User: The target is the citrate lyase acyl carrier protein of Lacticaseibacillus casei: MEIKHPATAGTLESSDIQITLSPATSGVAIQLQSSVEKQFGHQIRSVIEATLAKLGIENVAVDANDKGALDCTIKARTIAAVYRASDNKTFDWEEINAWIN

The starting design is a 73-residue minibinder: MLKITLSINGETFTIEVEKAKTQKELSKQIFKKALKIAKKVVKKNKEKYATVMALHEDSNGKDVAYGFRKKIQ

The predicted pose of the binder on its target:
């Protein structure tokens, strides 16, 4: 899969994360805004990075705005954003289920 | 009604929930229906925990990206 254009998934509601992906050429770059960044910023970044790696995304700019999302929500929003940015309209659940747990 | 795909411990299921204005309202419906299925999955596989992820398949619908992990016994 390849990031073809900017795309966003998620909301700014409590317990959610809004993730915007943009095309990039120099690896994965994450800008994170979080109300719990000092305590959980590394964990939030790690979940995003791991999810992108599992989807085979090597180059992307990430703008993440976290309002206290659980790891499983972060994973889901990252997956949704990647699929939108790559113009994939149908989730490949067999592939996702192979690594999501 | 929205069709929501669930992943529960690596198995895929489809549920239907009513449209809602907030993520919180959607999450309540999803949790209730997913828990019923998760109890069956955990019992069938002789597991203790359910890990649930819900993603919306309709690219034009409201985004659902929700998960939880719960001890079922």
């Amino acid at each position: 899969m390849e990031i073809k254009h900017p795309a966003t998934a998620g909301t700014l509601e409590s317990s959610d994360i809004q993730i915007t992906l943009s095309p990039a050429t120099s690896g994965v770059a994450i800008q994170l805004q979080s109300s719990v960044e000092k305590q959980f910023g590394h964990q939030i970044r790690s979940v995003i990075e791991a999810t992108l790696a599992k989807l085979g995304i090597e180059n992307v700019a990430v703008d993440a705005n976290d309002k206290g999302a659980l790891d499983c929500t972060i994973k889901a929003r990252t997956i949704a954003a990647v699929y939108r940015a790559s113009d994939n309209k149908t989730f490949d659940w067999e592939e996702i289920n192979a690594w999501i747990n | 009604m929205l069709k929501i795909t669930l992943s529960i411990n690596g198995e895929t299921f489809t549920i239907e929930v009513e449209k809602a204005k907030t993520q919180k309202e959607l999450s309540k419906q999803i949790f209730k229906k997913a828990l019923k299925i998760a109890k069956k999955v955990v019992k069938k596989n002789k597991e203790k925990y359910a890990t649930v992820m819900a993603l919306h398949e309709d690219s034009n619908g409201k985004d659902v990206a929700y998960g939880f992990r719960k001890k079922i016994q």

How does it sit on the target?

Model: It has no reliably predicted placement, so no starting contacts can be named. All structures and binding outcomes here come from computed models of the complex, not from measurements.

User: How's binding affected by Q23->E, in the binder's first helix?

Model: Negatively, in the prediction. The mutant also lacks a settled position, so contacts cannot explain the cost of the added negative charge. The starting design remains the baseline, the best so far.

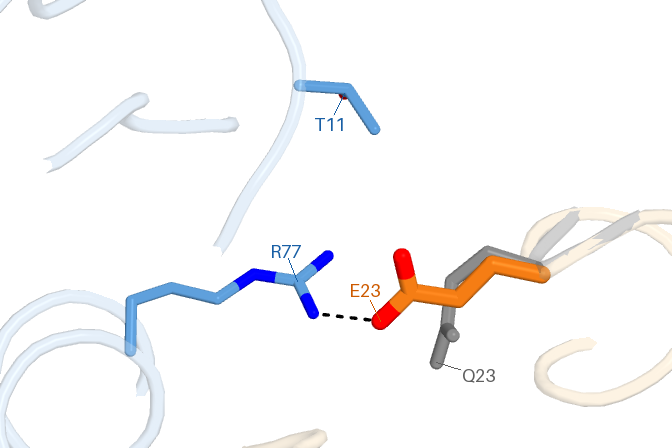
Q23->E with the old binder overlaid on the new pose, showing the old side chain in gray, the new in orange, and target T11 and R77 in blue. In every panel, a dashed line is a polar contact in that particular model; only those that persist from model to model count as bonds in the text.

User: Is binding diminished by G10->N, in a binder loop?

Model: Yes, predicted binding is diminished, and the mutation is dropped. Neither version docks convincingly, which leaves the cause open.

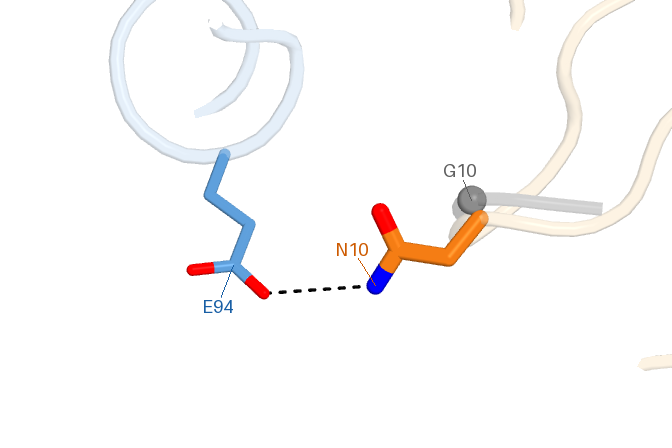
G10->N near target E94, with the old binder overlaid on the new pose.

User: Does D63->V, on the binder's fourth strand, favour or disfavour binding?

Model: It favours binding in the model, and a definite pose appears. V63 rests against target Y83 and F91, while its backbone hydrogen-bonds to target R84. A carboxylate is costly to bury beside aromatic rings, so nonpolar valine probably suits this patch better. This mutant becomes the baseline.

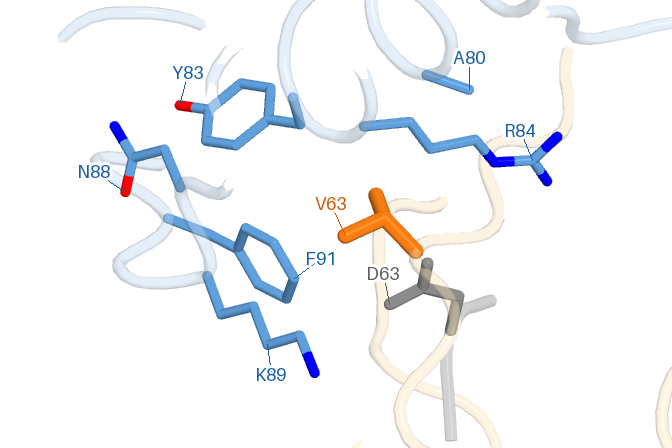
D63->V among target Y83, R84, K89 and F91, with the old binder overlaid on the new pose.

User: Binder T51, on the third strand, lies against target C72, and V63 meets that aromatic patch. What does T51->S/V63->D do to binding?

Model: Predicted binding falls sharply, and the defined pose is lost. Restoring aspartate beside the aromatic rings is the likely cause, given the previous mutant, though S51 may contribute. Neither mutation is kept.

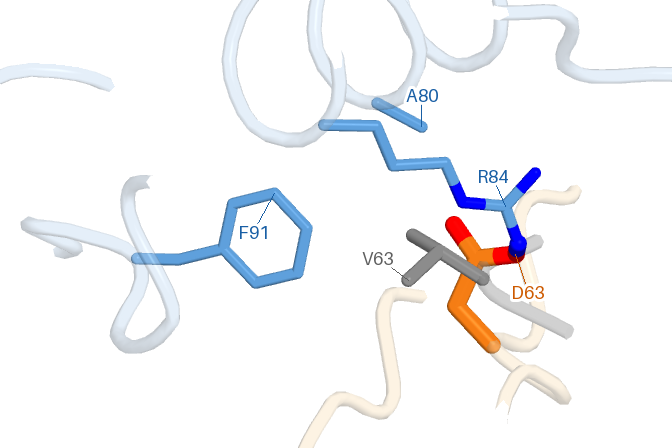
V63->D near target A80, R84 and F91, with the old binder overlaid on the new pose.

User: With T51 against target C72, and H56 on the same binder strand grazing target F91, is binding diminished in the T51->N/H56->Y mutant?

Model: No; it is predicted to be greatly enhanced, and both mutations join the baseline. N51 contacts the target's last residue, N101, and makes a backbone hydrogen bond to it, while Y56 still only grazes F91.

Binder M53, V63 and A65 gain packing with target K75, K89 and I79, respectively. Binder K62 loses its packing with target R84, and G67 its backbone bond to target T73. The sheet seems to settle into a better fit, but neither mutation can take sole credit.

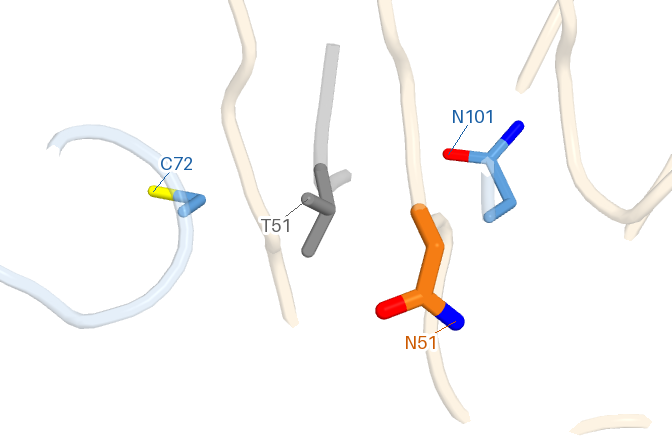
T51->N with target C72 and N101.

User: Binder G67, on the fourth strand, skims target C72 and A76. Comment on whether G67->A favours or disfavours binding.

Model: It disfavours modelled binding and is set aside. A67 packs against C72, and binder S7 and V63 gain contact with target W93 and A80, respectively. However, the hydrogen bonds from binder S7 to target N101 and G10 to target N97 disappear, as does N51's packing. On this baseline, those losses may outweigh the gains.

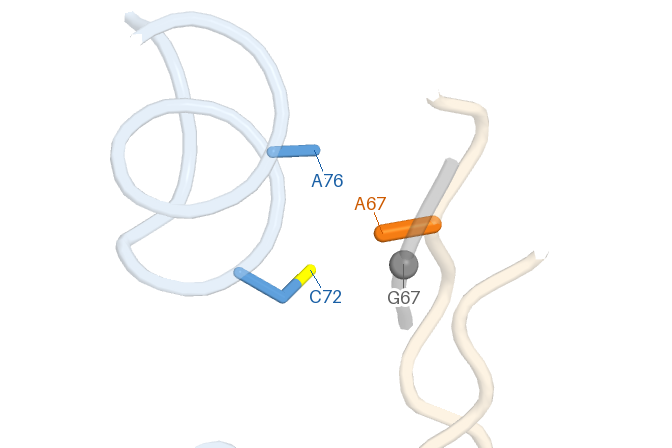
G67->A with target C72 and A76.

User: Binder M53, on the third strand, nestles against target K75, A76 and I100. A65, on the fourth, contacts target A76 and I79 and bonds through its backbone to target R77. How's binding affected by M53->E/A65->W?

Model: Very negatively, by prediction, and no dependable pose remains. Glutamate puts charge into a largely nonpolar contact, and tryptophan may be too bulky for alanine's space. Either could be responsible, and the baseline stands.

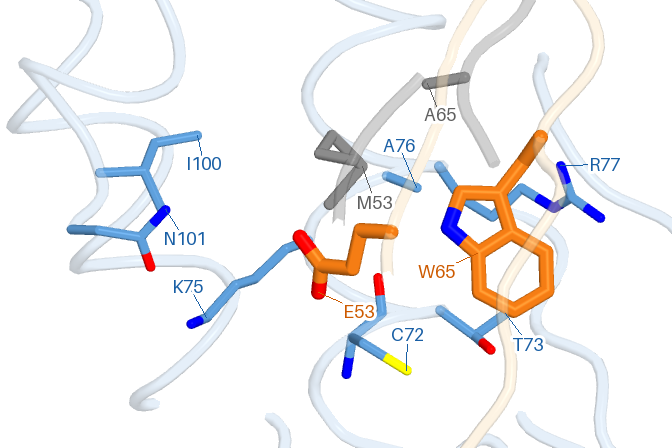
M53->E/A65->W with target residues including K75, A76, R77 and I100.

User: In the binder, first-strand T5 leans on target W93, the G10 backbone bonds to target N97, and fourth-strand Y66 brushes target A76. Is binding diminished by T5->L/G10->T/Y66->I?

Model: Yes, expected binding is greatly diminished, and the mutant is discarded. Its placement becomes uncertain. Threonine might restrict the loop, or leucine crowd W93, but the three effects cannot be separated.

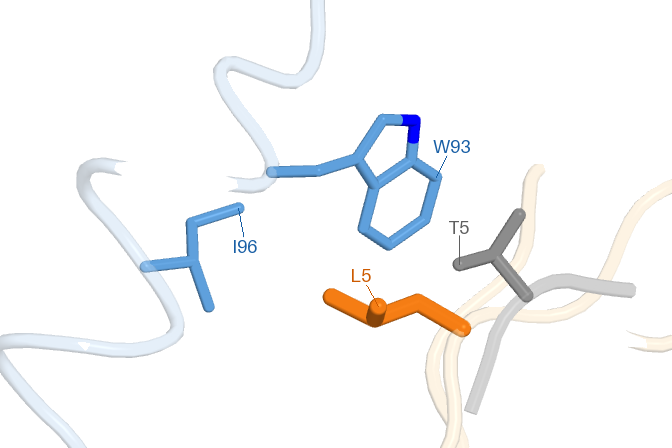
T5->L with target W93 and I96.

User: Does Y66->L alone, at that light contact with target A76, favour or disfavour binding?

Model: It disfavours predicted binding, so Y66 stays. L66 lightly touches target A76 and R77, and binder K62 regains target R84. Packing is lost between binder N51, V63 and A65 and target N101, K89 and I79, respectively. Tyrosine may therefore help position the sheet despite making little contact itself.

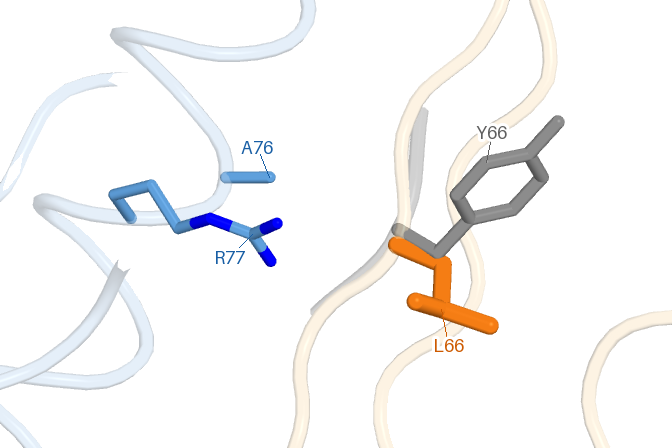
Y66->L with target A76 and R77.

User: Binder S27, in the first helix, has no lasting contact, while fourth-strand V64 and R69 just reach target R84 and C72, respectively. How's binding affected by S27->E/V64->S/R69->Y?

Model: Positively, though the computed gain is slight. E27 forms a salt bridge with target R77, S64 hydrogen-bonds to R84, and Y69 still hardly meets C72. Binder K62 gains packing against R84, while G10 loses its bond to target N97 and A65 its contact with target I79. Giving both arginines polar partners plausibly helps, though no mutation is isolated. All three enter the baseline.

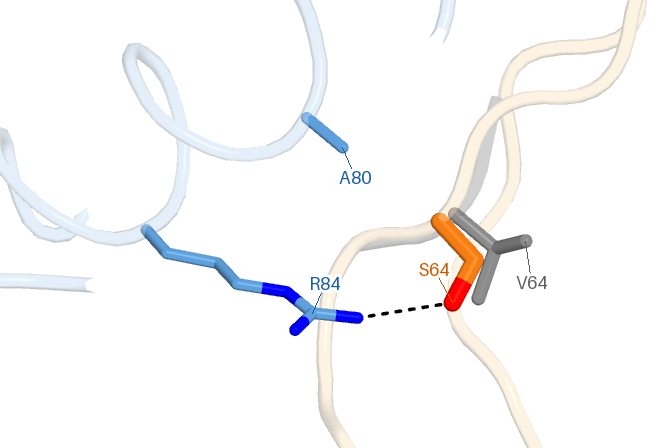
V64->S with target A80 and R84.

User: Binder loop residues N9 and G10 both graze target N101, and G10 also grazes target N97. Is binding diminished in the N9->S/G10->N mutant?

Model: No, it is essentially undiminished in the model. S9 stays marginal, and N10 makes a backbone bond to N97. Other contacts reshuffle: binder T12 swaps its hydrogen bond to N97 for packing, L55 gains target I96, and M53 loses target I79. The exchanges appear to cancel, and the baseline is unchanged.

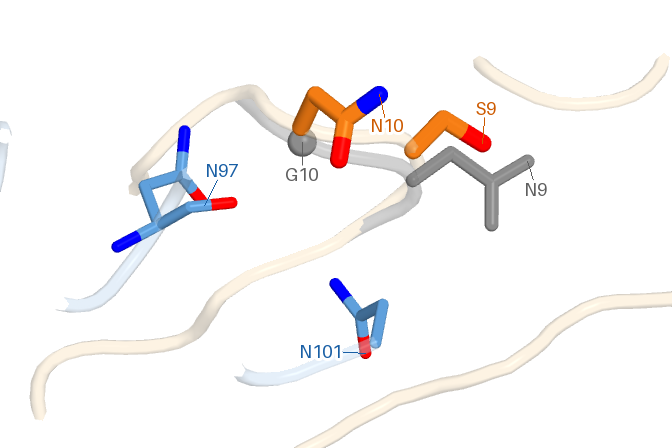
N9->S/G10->N with target N97 and N101.

User: Binder T5 rests on target W93, third-strand E57 forms a salt bridge with target K89, and A65 meets target A76 and R77. Comment on whether T5->I/E57->R/A65->E favours or disfavours binding.

Model: It strongly disfavours predicted binding, leaving no trustworthy pose, and is not adopted. Arginine would face a like charge at K89, and glutamate would bring bulk and charge against A76. Both are plausible causes, and I5 could also contribute.

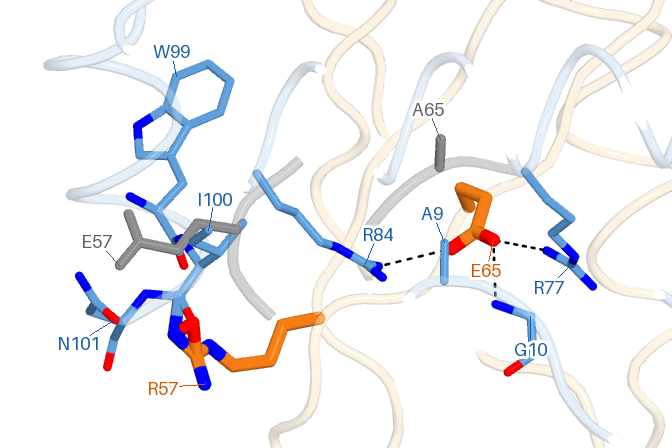
E57->R/A65->E with target residues including R77, R84, W99 and I100.

User: Along the binder's fourth strand, V63 packs against target Y83, K89 and F91, A65 sits on target A76, and G67 skims target C72 and A76. How's binding affected by V63->Y/A65->Y/G67->E?

Model: Negatively, by a large predicted margin, and the binder has no clear placement. These alternating positions all face the target, so enlarging them together probably keeps the strand from lying close. The baseline holds.

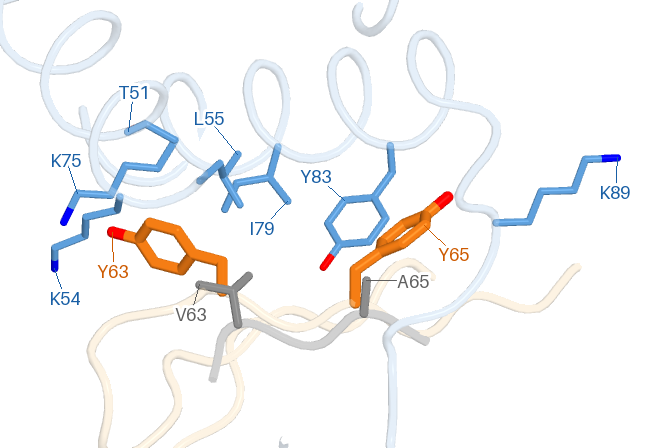
V63->Y/A65->Y with target residues including K75, I79, Y83 and K89, and the old binder overlaid on the new pose.

User: Binder L2, on the first strand, makes no steady contact, while fourth-strand K62 lies against the similarly charged target R84. Is binding diminished by L2->I/K62->Q?

Model: No, predicted binding is about the same. I2 stays out of the interface, and Q62 keeps the packing while hydrogen-bonding to R84. Binder G10 regains its bond to target N97 and K24 packs against target E13, but M53 loses target I79. Removing the repulsion brings no evident net gain, perhaps because water already screens it. Neither mutation is carried forward.

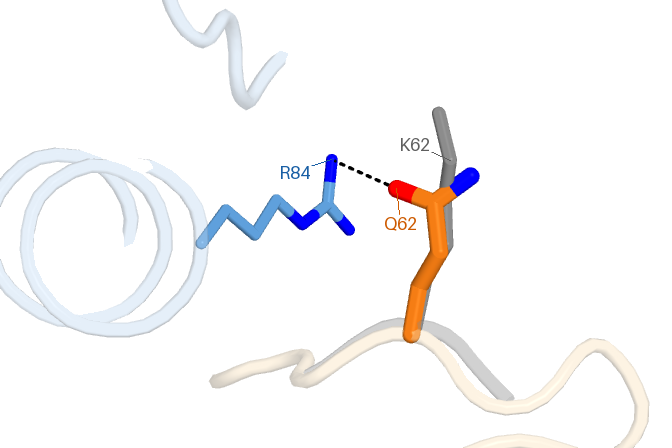
K62->Q with target R84.

User: On the current baseline, binder G67 still only skims target C72 and A76. Does G67->A favour or disfavour binding here?

Model: It does neither in the prediction, and glycine stays. A67 again packs against C72. Binder M53 trades target K75 and I79 for W93, and N51 loses its packing with target N101. This time no hydrogen bonds are lost, which may explain why the same methyl group costs less than before.

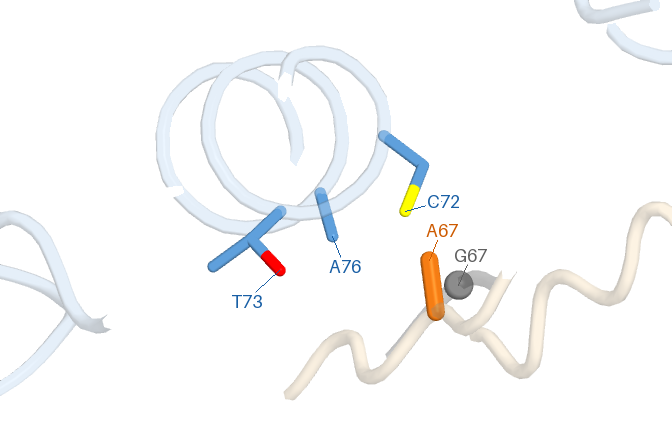
G67->A with target C72, T73 and A76.

User: Binder N51 lies against target N101. How's binding affected by N51->H?

Model: It isn't, really, according to the model. H51 keeps that contact and adds a backbone bond to N101. Binder Y69 settles onto target C72, while M53 and E57 lose packing with target I79 and K89, respectively. Either polar side chain seems to suit the target's chain end, and the baseline retains N51.

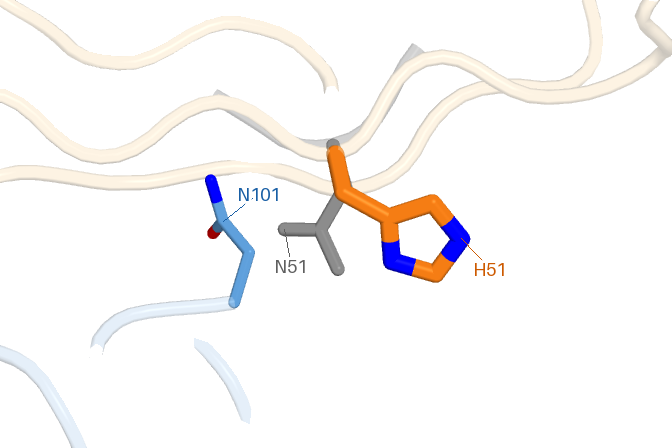
N51->H with target N101.

User: Binder T5 contacts target W93, and A65 contacts target A76 while bonding to target R77. Is binding diminished in the T5->S/A65->G mutant?

Model: No, it is expected to hold about level. S5 keeps the packing and adds a hydrogen bond to W93. G65 loses A76 but preserves the R77 bond, which needs only backbone. Among other shifts, binder Q23 bonds to target D16, and L55 loses target Y83. New hydrogen bonds may offset the reduced packing, and the baseline stays.

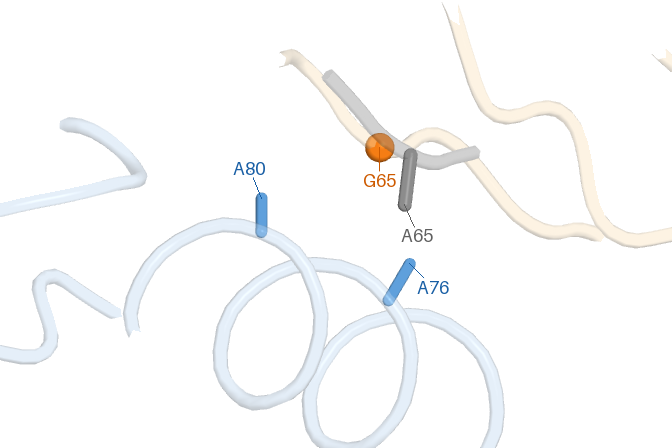
A65->G with target A76 and A80.

User: Binder Y56 makes only glancing contact with target F91. Comment on whether Y56->G favours or disfavours binding.

Model: It does neither, as modelled, so Y56 is retained. G56 still grazes F91. Binder G10 gains a backbone bond with target N101, while L55 loses target Y83 and S64 its bond to target R84. The ring appears dispensable here, suggesting, without proving, that T51->N matters more in the earlier pair.

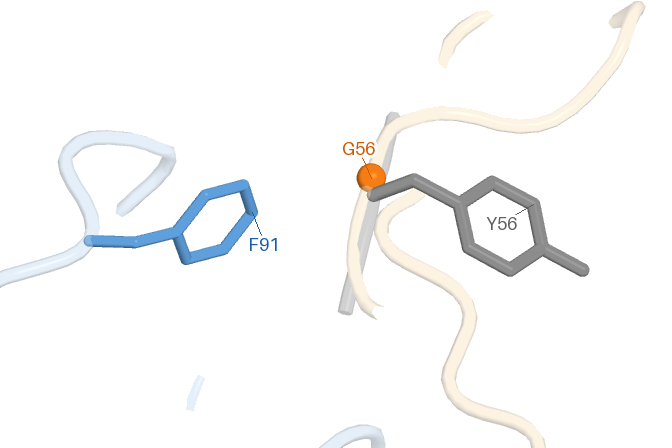
Y56->G with target F91.

User: Which design is best overall?

Model: The one carrying S27->E/T51->N/H56->Y/D63->V/V64->S/R69->Y has a confidently modelled interface and is predicted to bind far better than the start.

Its sequence is: MLKITLSINGETFTIEVEKAKTQKELEKQIFKKALKIAKKVVKKNKEKYANVMALYEDSNGKVSAYGFYKKIQ

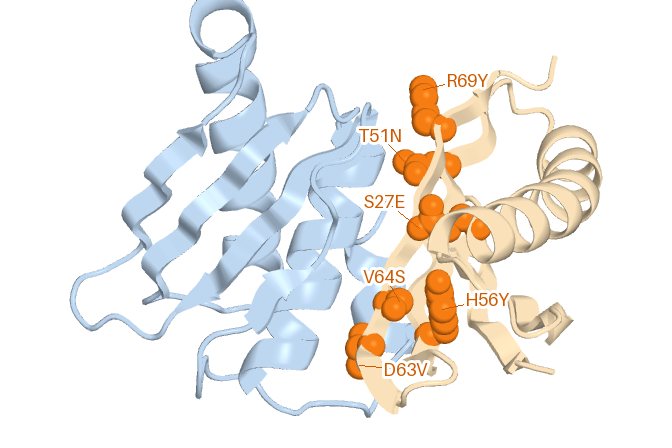
The final complex, with the target in pale blue, the binder in pale orange, and side chains that differ from the start as orange spheres.

User: What does this target want from a binder?

Model: The predictions favour a sheet with a nonpolar centre laid against the target's helices. Binder M53 covers target K75, A76, I79 and I100, and L55 covers target I79, Y83, F91 and W93. The clearest single lesson is a compact hydrophobic residue at binder position 63, beside target Y83 and F91. Small residues at binder positions 65 and 67 seem to let the strand approach closely, with backbone bonds from 63 and 65 to target R84 and R77.

Around that centre, the models favour polar partners. Binder K24, E27 and E57 pair with the opposite charges of target E13, R77 and K89, and S64 bonds to target R84. Small hydroxyl-bearing residues at binder positions 5, 7 and 12 pack around target W93, the latter two also bonding to target N97. Asparagine or histidine at 51 meets target N101.

The predictions argue against aspartate at binder position 63 and leucine in place of Y66. They also discourage bulk or charge at 65 and 67, an acid at 53 and a positive charge at 57, although those warnings rest on mutants with several changes at once.